Q: The target is the phage head-tail adaptor from Paucilactobacillus oligofermentans: MVAKIYKPHELNKVAQLGTTDFKRNEFTGVNLSTFVPQFTKIHYTSIKRTIEQKVGILGTELEHTIMIVVRHNPEFEEMEKVKVANGTEYDIVDVSADDSDNYITYDIITMRKSEKVEGA
The starting binder is a nanobody, numbered sequentially along its chain: EVQLVESGGGLVQPGGSLRLSCAASGYTSLIRSMGWYRQAPGKGREFVAAINRRGRTKYADSVKGRFTISRDNSKNTVYLQMNSLRAEDTAVYYCAAKLRYSPDRLYWGQGTQVTVSS

Modelled complex:
Amino acid sequence: MVAKIYKPHELNKVAQLGTTDFKRNEFTGVNLSTFVPQFTKIHYTSIKRTIEQKVGILGTELEHTIMIVVRHNPEFEEMEKVKVANGTEYDIVDVSADDSDNYITYDIITMRKSEKVEGA
Amino acid sequence: EVQLVESGGGLVQPGGSLRLSCAASGYTSLIRSMGWYRQAPGKGREFVAAINRRGRTKYADSVKGRFTISRDNSKNTVYLQMNSLRAEDTAVYYCAAKLRYSPDRLYWGQGTQVTVSS
Repeated sequence: MVAKIYKPHELNKVAQLGTTDFKRNEFTGVNLSTFVPQFTKIHYTSIKRTIEQKVGILGTELEHTIMIVVRHNPEFEEMEKVKVANGTEYDIVDVSADDSDNYITYDIITMRKSEKVEGA
Repeated sequence: EVQLVESGGGLVQPGGSLRLSCAASGYTSLIRSMGWYRQAPGKGREFVAAINRRGRTKYADSVKGRFTISRDNSKNTVYLQMNSLRAEDTAVYYCAAKLRYSPDRLYWGQGTQVTVSS
């Protein structure tokens, strides 16, 4: 079975990957989360789940997640968030490396749109 | 639910040392990183140090070179070695955890008091 190979132009969207820091809000005294970019030009494309796959994740922590494909980077396992071009932030749920025999390898990032809570 | 229990606080003279511990239980496989915040009277909590699952560390500038965070993965425990303590280090020290599904939220322990006074 041949693993899918993504051509360079198929990864045509750009995102930032990074982490969060917490900074004290001097007016409220509450620590607020802040996105800290670690990688600023990561090319990606989206993967759609089949209906069977969507049914298989109902009621699990993956139910409201989406998946993207990026070129493999072992540091991506340390990343916490993805921020896309329109400013939407996603929480990284999982990073799954493609360990196939392909010359170029990819990571699958499973992520969920962030629910930002002020004052958290 | 993850639970964090701090220990090791106390009274120490300026220039002294203390070692804080934080033991995690419940859902520990979901922990992405653990660390320490502190809160002095009348102030908000401020970041002190953090360590992730691979051992990468981060420190606030005010403690760099004086404090060392470390972890024992077999016991789901992190330690904060605090050396060259100063009066301004007096605070309640809170253990905090980030979980892989909630990077915008910190989960907190109950805190342990550190007092630096002659």
Where does it sit?

A: Every structure and binding outcome here comes from computation, not measurement. The nanobody's CDR3 lies across target strands bearing T20, F22, S33, E80, K81 and D91 to D94. CDR2 reaches the acidic helical residues E77 and E78, and CDR1 meets M79 and E80.

Q: Tell me if K58M/Y101R/P103L compromises binding.

A: Yes, severely, by prediction, and no reliable pose remains. In the starting design, binder K58 forms a salt bridge with target D21, Y101 hydrogen-bonds to target E61 and rests on V93, and P103 nestles against target K81 and D91. Any of these changes could be responsible.

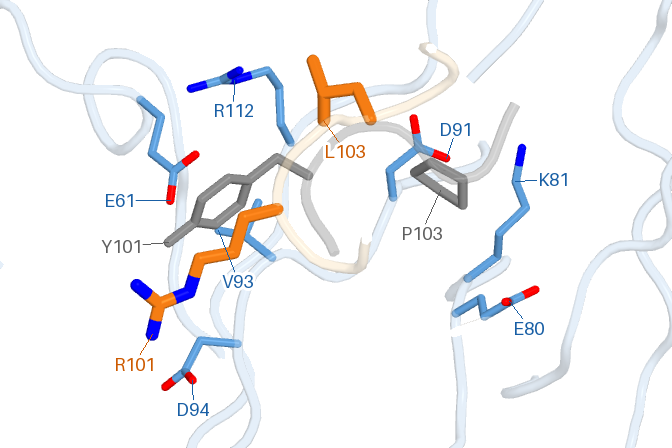
Y101R and P103L near target E61, K81, D91 and V93, with old side chains gray, new ones orange and target residues blue. Here and below, any dashes link polar atoms that lie close in one sampled model; the text counts only contacts that most of the models share.

Q: Is binding preserved in the R105Y variant?

A: Yes, predicted binding is essentially preserved. The arginine only grazes target F22, while the tyrosine hydrogen-bonds to the backbone of target E115 and V117. These extra contacts bring no clear gain, so the change is not kept.

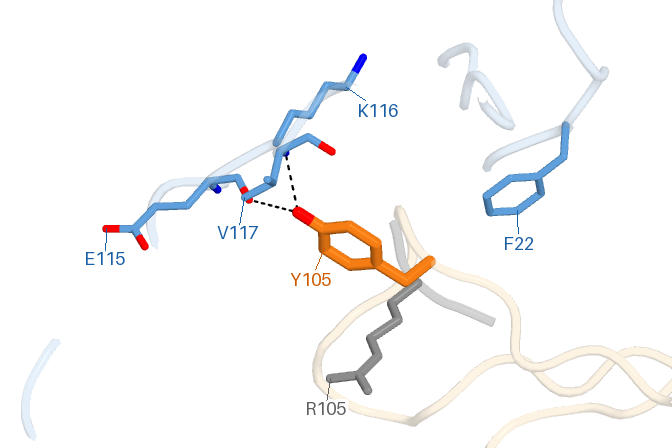
R105Y with target F22, E115, K116 and V117.

Q: How does K98G/Y101V/R105N alter recognition of the target?

A: Predicted recognition worsens sharply, leaving the placement uncertain. Binder K98 hydrogen-bonds to target T20, lies against F22 and pairs with E80, none of which glycine's missing side chain can do. That is a plausible cause, though Y101's hydroxyl and R105 go too.

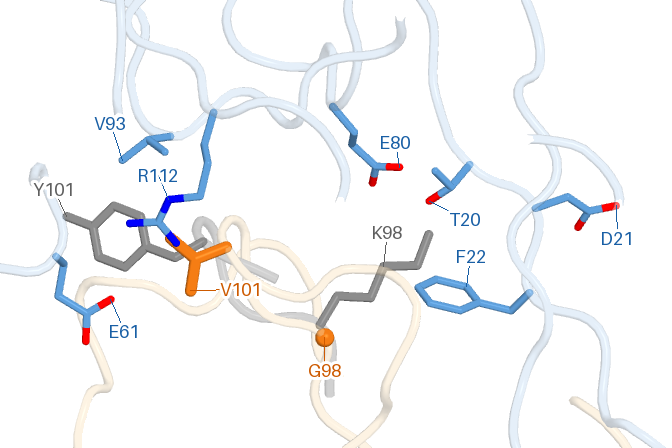
K98G and Y101V with target T20, F22, E61, E80 and V93.

Q: Explain what R32I/K98A does to binding.

A: It greatly impairs modelled binding, with no trustworthy pose. Binder R32 donates a hydrogen bond to the backbone of target M79, and both it and K98 touch E80. Removing both positive charges beside that glutamate may be the problem.

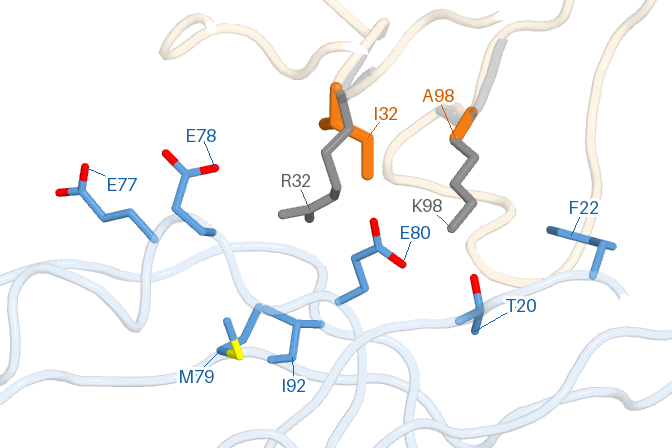
R32I and K98A, laid onto the earlier pose, with target T20, F22, M79 and E80.

Q: Is D104Y/L106R likely to be harmful?

A: Yes, very harmful in the prediction, which finds no settled arrangement. Binder D104 hydrogen-bonds to target S33 and pairs with K81, while L106 covers F22. The changes put bulk at a small polar contact and charge at a hydrophobic one.

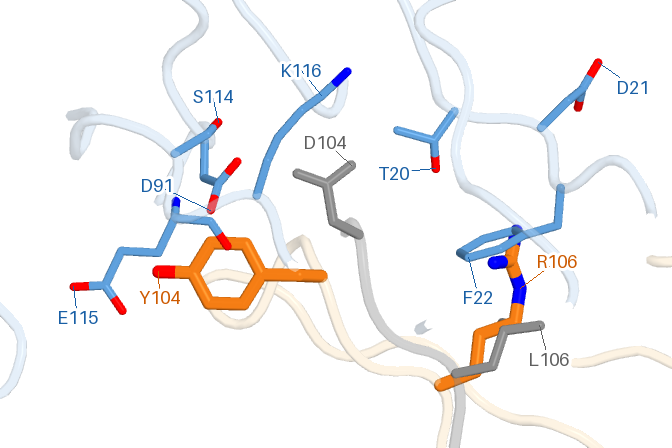
D104Y and L106R, laid onto the earlier pose, near target T20, F22 and D91.

Q: Tell me if R32Y/K98N/L106M compromises binding.

A: Yes, predicted binding falls steeply and the docking is unclear. Asparagine can hydrogen-bond, but it is shorter than K98 and cannot form the salt bridge to target E80. The contacts with target M79 and F22 may also suffer, so blame cannot be assigned.

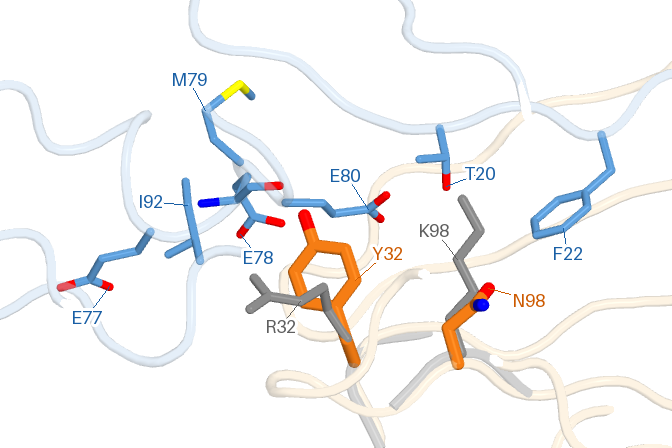
R32Y and K98N, laid onto the earlier pose, with target T20, F22, M79 and E80.

Q: Does binding survive R54K/Y101I?

A: No, it is predicted to be much reduced, without a dependable pose. Binder R54 bridges target E77 and E78; lysine keeps the charge but offers fewer hydrogen-bonding options. Isoleucine replaces Y101's ring with a branched chain that cannot hydrogen-bond to target E61. Either could matter.

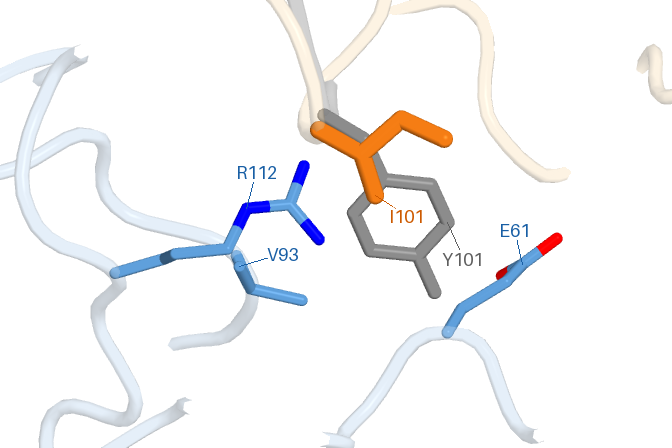
Y101I with target E61, V93 and R112.

Q: How does R54K/R100M/L106W alter recognition?

A: Modelled recognition worsens, and the binder's position is in doubt. Besides the R54 swap, methionine lacks the group with which R100 binds target D94 and the V93 backbone, and tryptophan may crowd target F22.

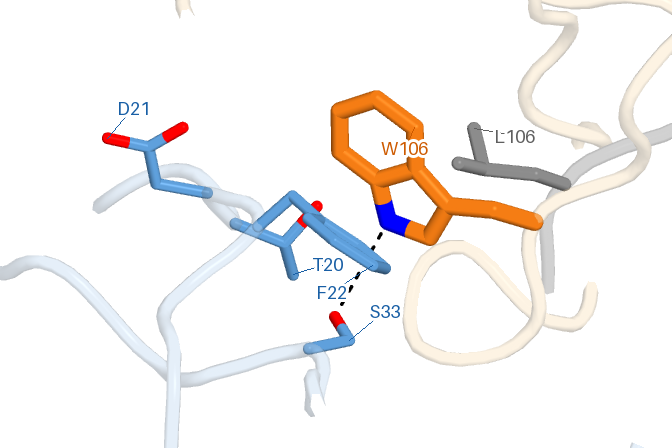
L106W with target T20, D21, F22 and S33.

Q: What does R54K/K98R/R105Y do to binding?

A: It badly impairs predicted binding, and no convincing complex emerges. R105Y is tolerated alone, so suspicion falls on the other changes or the combination. Both preserve charge, suggesting that shape also counts, perhaps where binder K98 fits between target T20, F22 and E80.

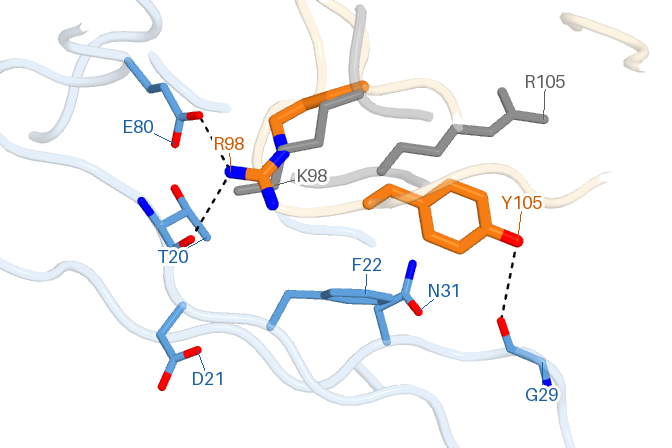
K98R and R105Y with target T20, F22, N31 and E80.

Q: Is D104Y alone likely to be harmful?

A: Yes, the predicted loss is large, with no firm pose. This step isolates position 104. Tyrosine cannot replace the salt bridge to target K81, and its ring probably fits poorly where aspartate meets target S33.

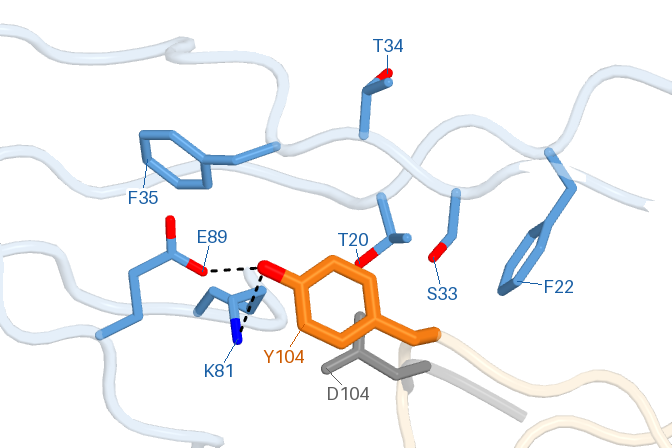
D104Y with target T20, S33, F35 and K81.

Q: Tell me if K98V/R100I compromises binding.

A: Yes, heavily, according to a prediction that cannot place the binder securely. Both long, positive side chains become branched hydrocarbons, leaving no charge there to meet target E80 and D94. Their separate costs are unknown.

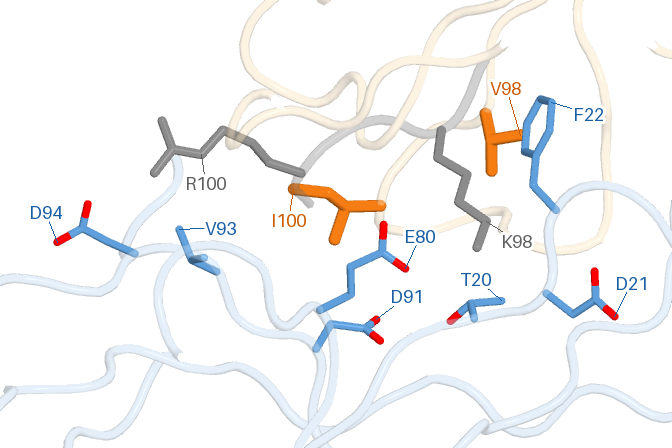
K98V and R100I with target T20, E80, V93 and D94.

Q: Is binding preserved with L106E?

A: No, computed binding drops drastically and the pose becomes unreliable. Leucine gives target F22 a hydrophobic partner. Glutamate probably fares badly because it must shed water to sit against an aromatic ring that offers no countercharge.

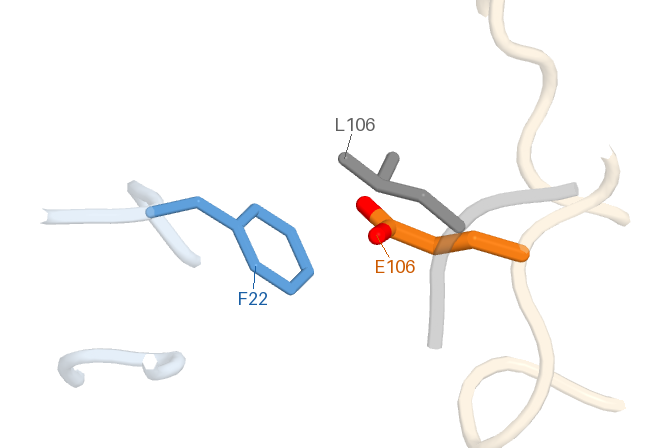
L106E, laid onto the earlier pose, with target F22.

Q: How does R32M alter recognition?

A: Predicted recognition improves, and this becomes the current lead. Arginine's contacts with target M79 and E80 give way to methionine lying against E78. Binder R56 gains a salt bridge to E78, and R100 settles against target V93. The benefit may come from letting these neighbours fit better.

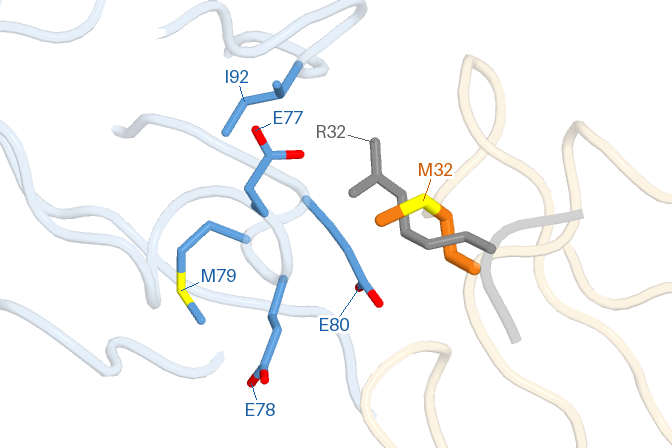
R32M with target E77, E78, M79 and E80.

Q: Explain what M32R/Y101G does to that lead.

A: It enhances predicted binding, and both changes carry forward. The restored R32 hydrogen-bonds to the backbone of target E77 and E78. Glycine gives up Y101's contacts with target E61 and V93 and only brushes D91, I92 and R112. Binder P103 gains contact with target E80, while N52 and R56 lose contacts with E78.

This design differs from the start only by Y101G, so glycine earns the credit for that gain. It may let CDR3 bend in a way the larger residues tried here cannot.

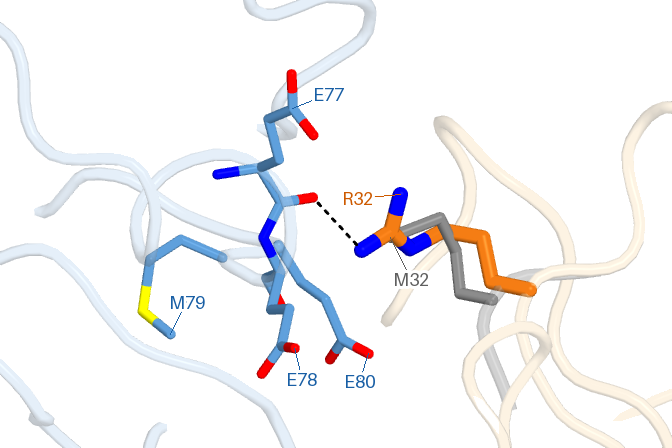
M32R with target E77, E78, M79 and E80.

Q: Is D104W likely to be harmful?

A: Yes, it is predicted to be far worse, with no credible pose. Removing aspartate would relieve repulsion from target E89 and D91, but losing its bonds to target S33 and K81, or adding so much bulk, apparently costs more.

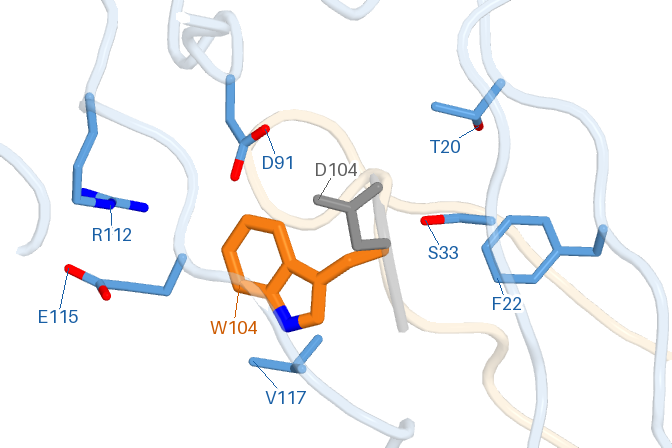
D104W with target T20, S33, D91 and R112.

Q: Tell me if L106M compromises binding.

A: Yes, predicted binding weakens, although methionine still touches target F22. Binder N52 regains its hydrogen bond to target E78, while binder R45 comes near the like-charged target R24. The contacts don't clearly explain the loss; leucine's branched shape may simply fit better.

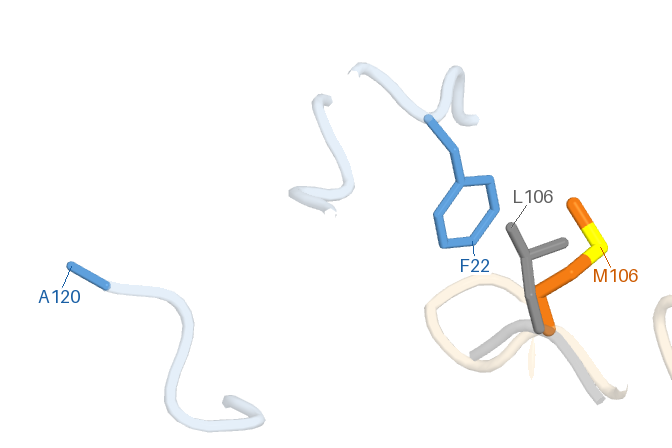
L106M with target F22 and A120.

Q: Is binding preserved in L30S/R32M/S33T?

A: Preserved and improved, by prediction, making this the current lead. Binder position 30 has no lasting target contact before or after, and the new T33 just skims target E80. M32 trades arginine's backbone hydrogen bonds for packing against target E78. Binder R53 now pairs with E78 and hydrogen-bonds to the E77 backbone. That resembles the earlier response to R32M, but the credit here belongs to the set.

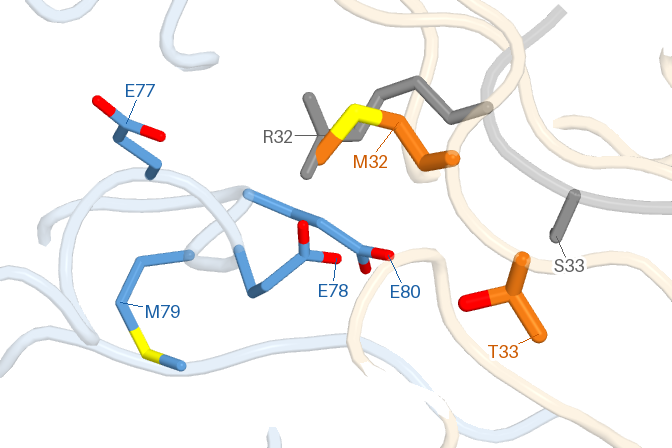
R32M and S33T with target E77, E78, M79 and E80.

Q: How does D104F alter recognition?

A: Predicted recognition becomes much worse. Phenylalanine touches target T20, S33, K81 and V117, but the hydrogen bond and salt bridge are gone, and binder P103 loses contact with target E80. Nonpolar packing seems a poor substitute here.

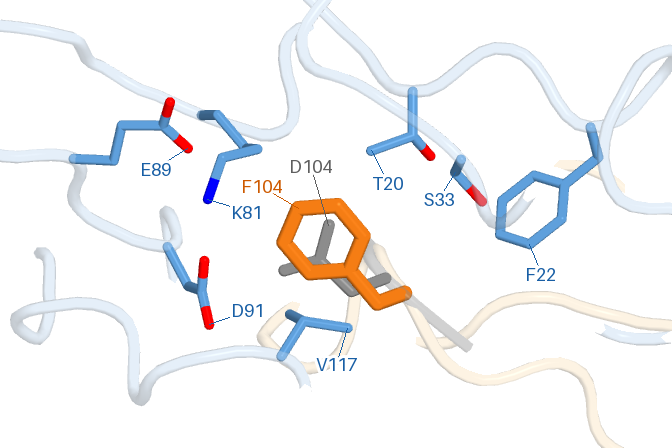
D104F with target T20, S33, K81 and V117.

Q: Explain what R53S/R54K does to binding.

A: It leaves predicted binding about the same, and is not kept. Serine loses R53's hold on target E77 and E78. K54 still touches E78, but neither it nor binder R56 keeps a salt bridge to target E75. The contacts don't explain this tolerance, though exposed salt bridges often contribute little.

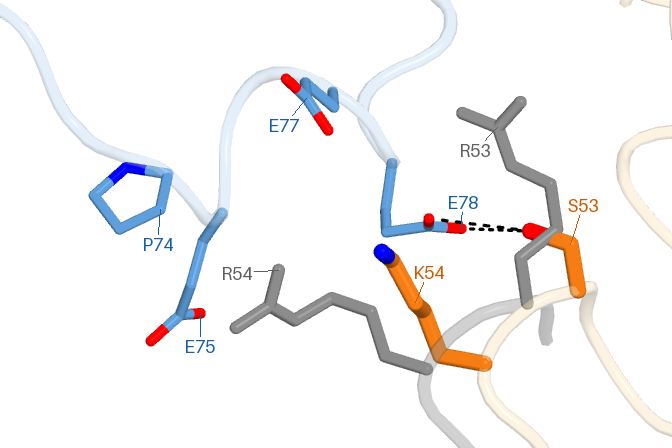
R53S and R54K with target P74, E75, E77 and E78.

Q: Which design is best overall?

A: The one carrying L30S/R32M/S33T/Y101G, which has a confidently modelled interface and is predicted to bind far better than the start: EVQLVESGGGLVQPGGSLRLSCAASGYTSSIMTMGWYRQAPGKGREFVAAINRRGRTKYADSVKGRFTISRDNSKNTVYLQMNSLRAEDTAVYYCAAKLRGSPDRLYWGQGTQVTVSS

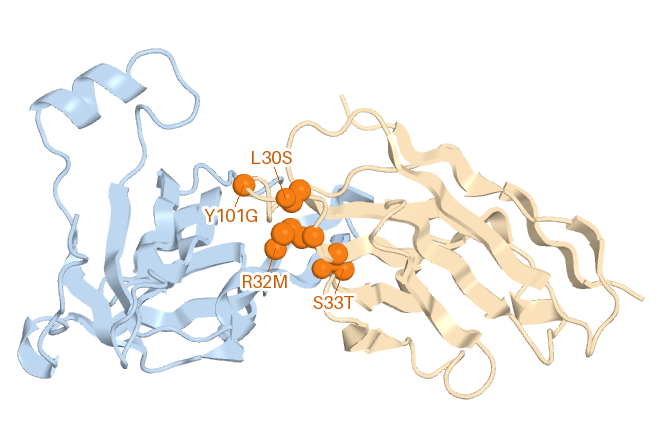
The final complex, with the target pale blue, the binder pale orange and side chains that differ from the start as orange spheres.

Q: What does this target want from a binder?

A: The predictions favor a closely fitted CDR3. Binder D104 supplies a small acidic partner for target S33 and K81, and L106 a branched hydrophobic one for F22. Glycine suits 101, where the final backbone hydrogen-bonds to target I92. K98, between target T20, F22 and E80, looks worth keeping, as do R100, P103 and K58, though each is only ever changed alongside other residues.

Near the target's acidic helix, the predictions favor methionine at 32 against E78. CDR2 arginines complement E75 and E78, but 53 and 54 tolerate some change, as does 105 in CDR3. Avoid aromatics at 104, glutamate or methionine at 106, and combinations that replace K98.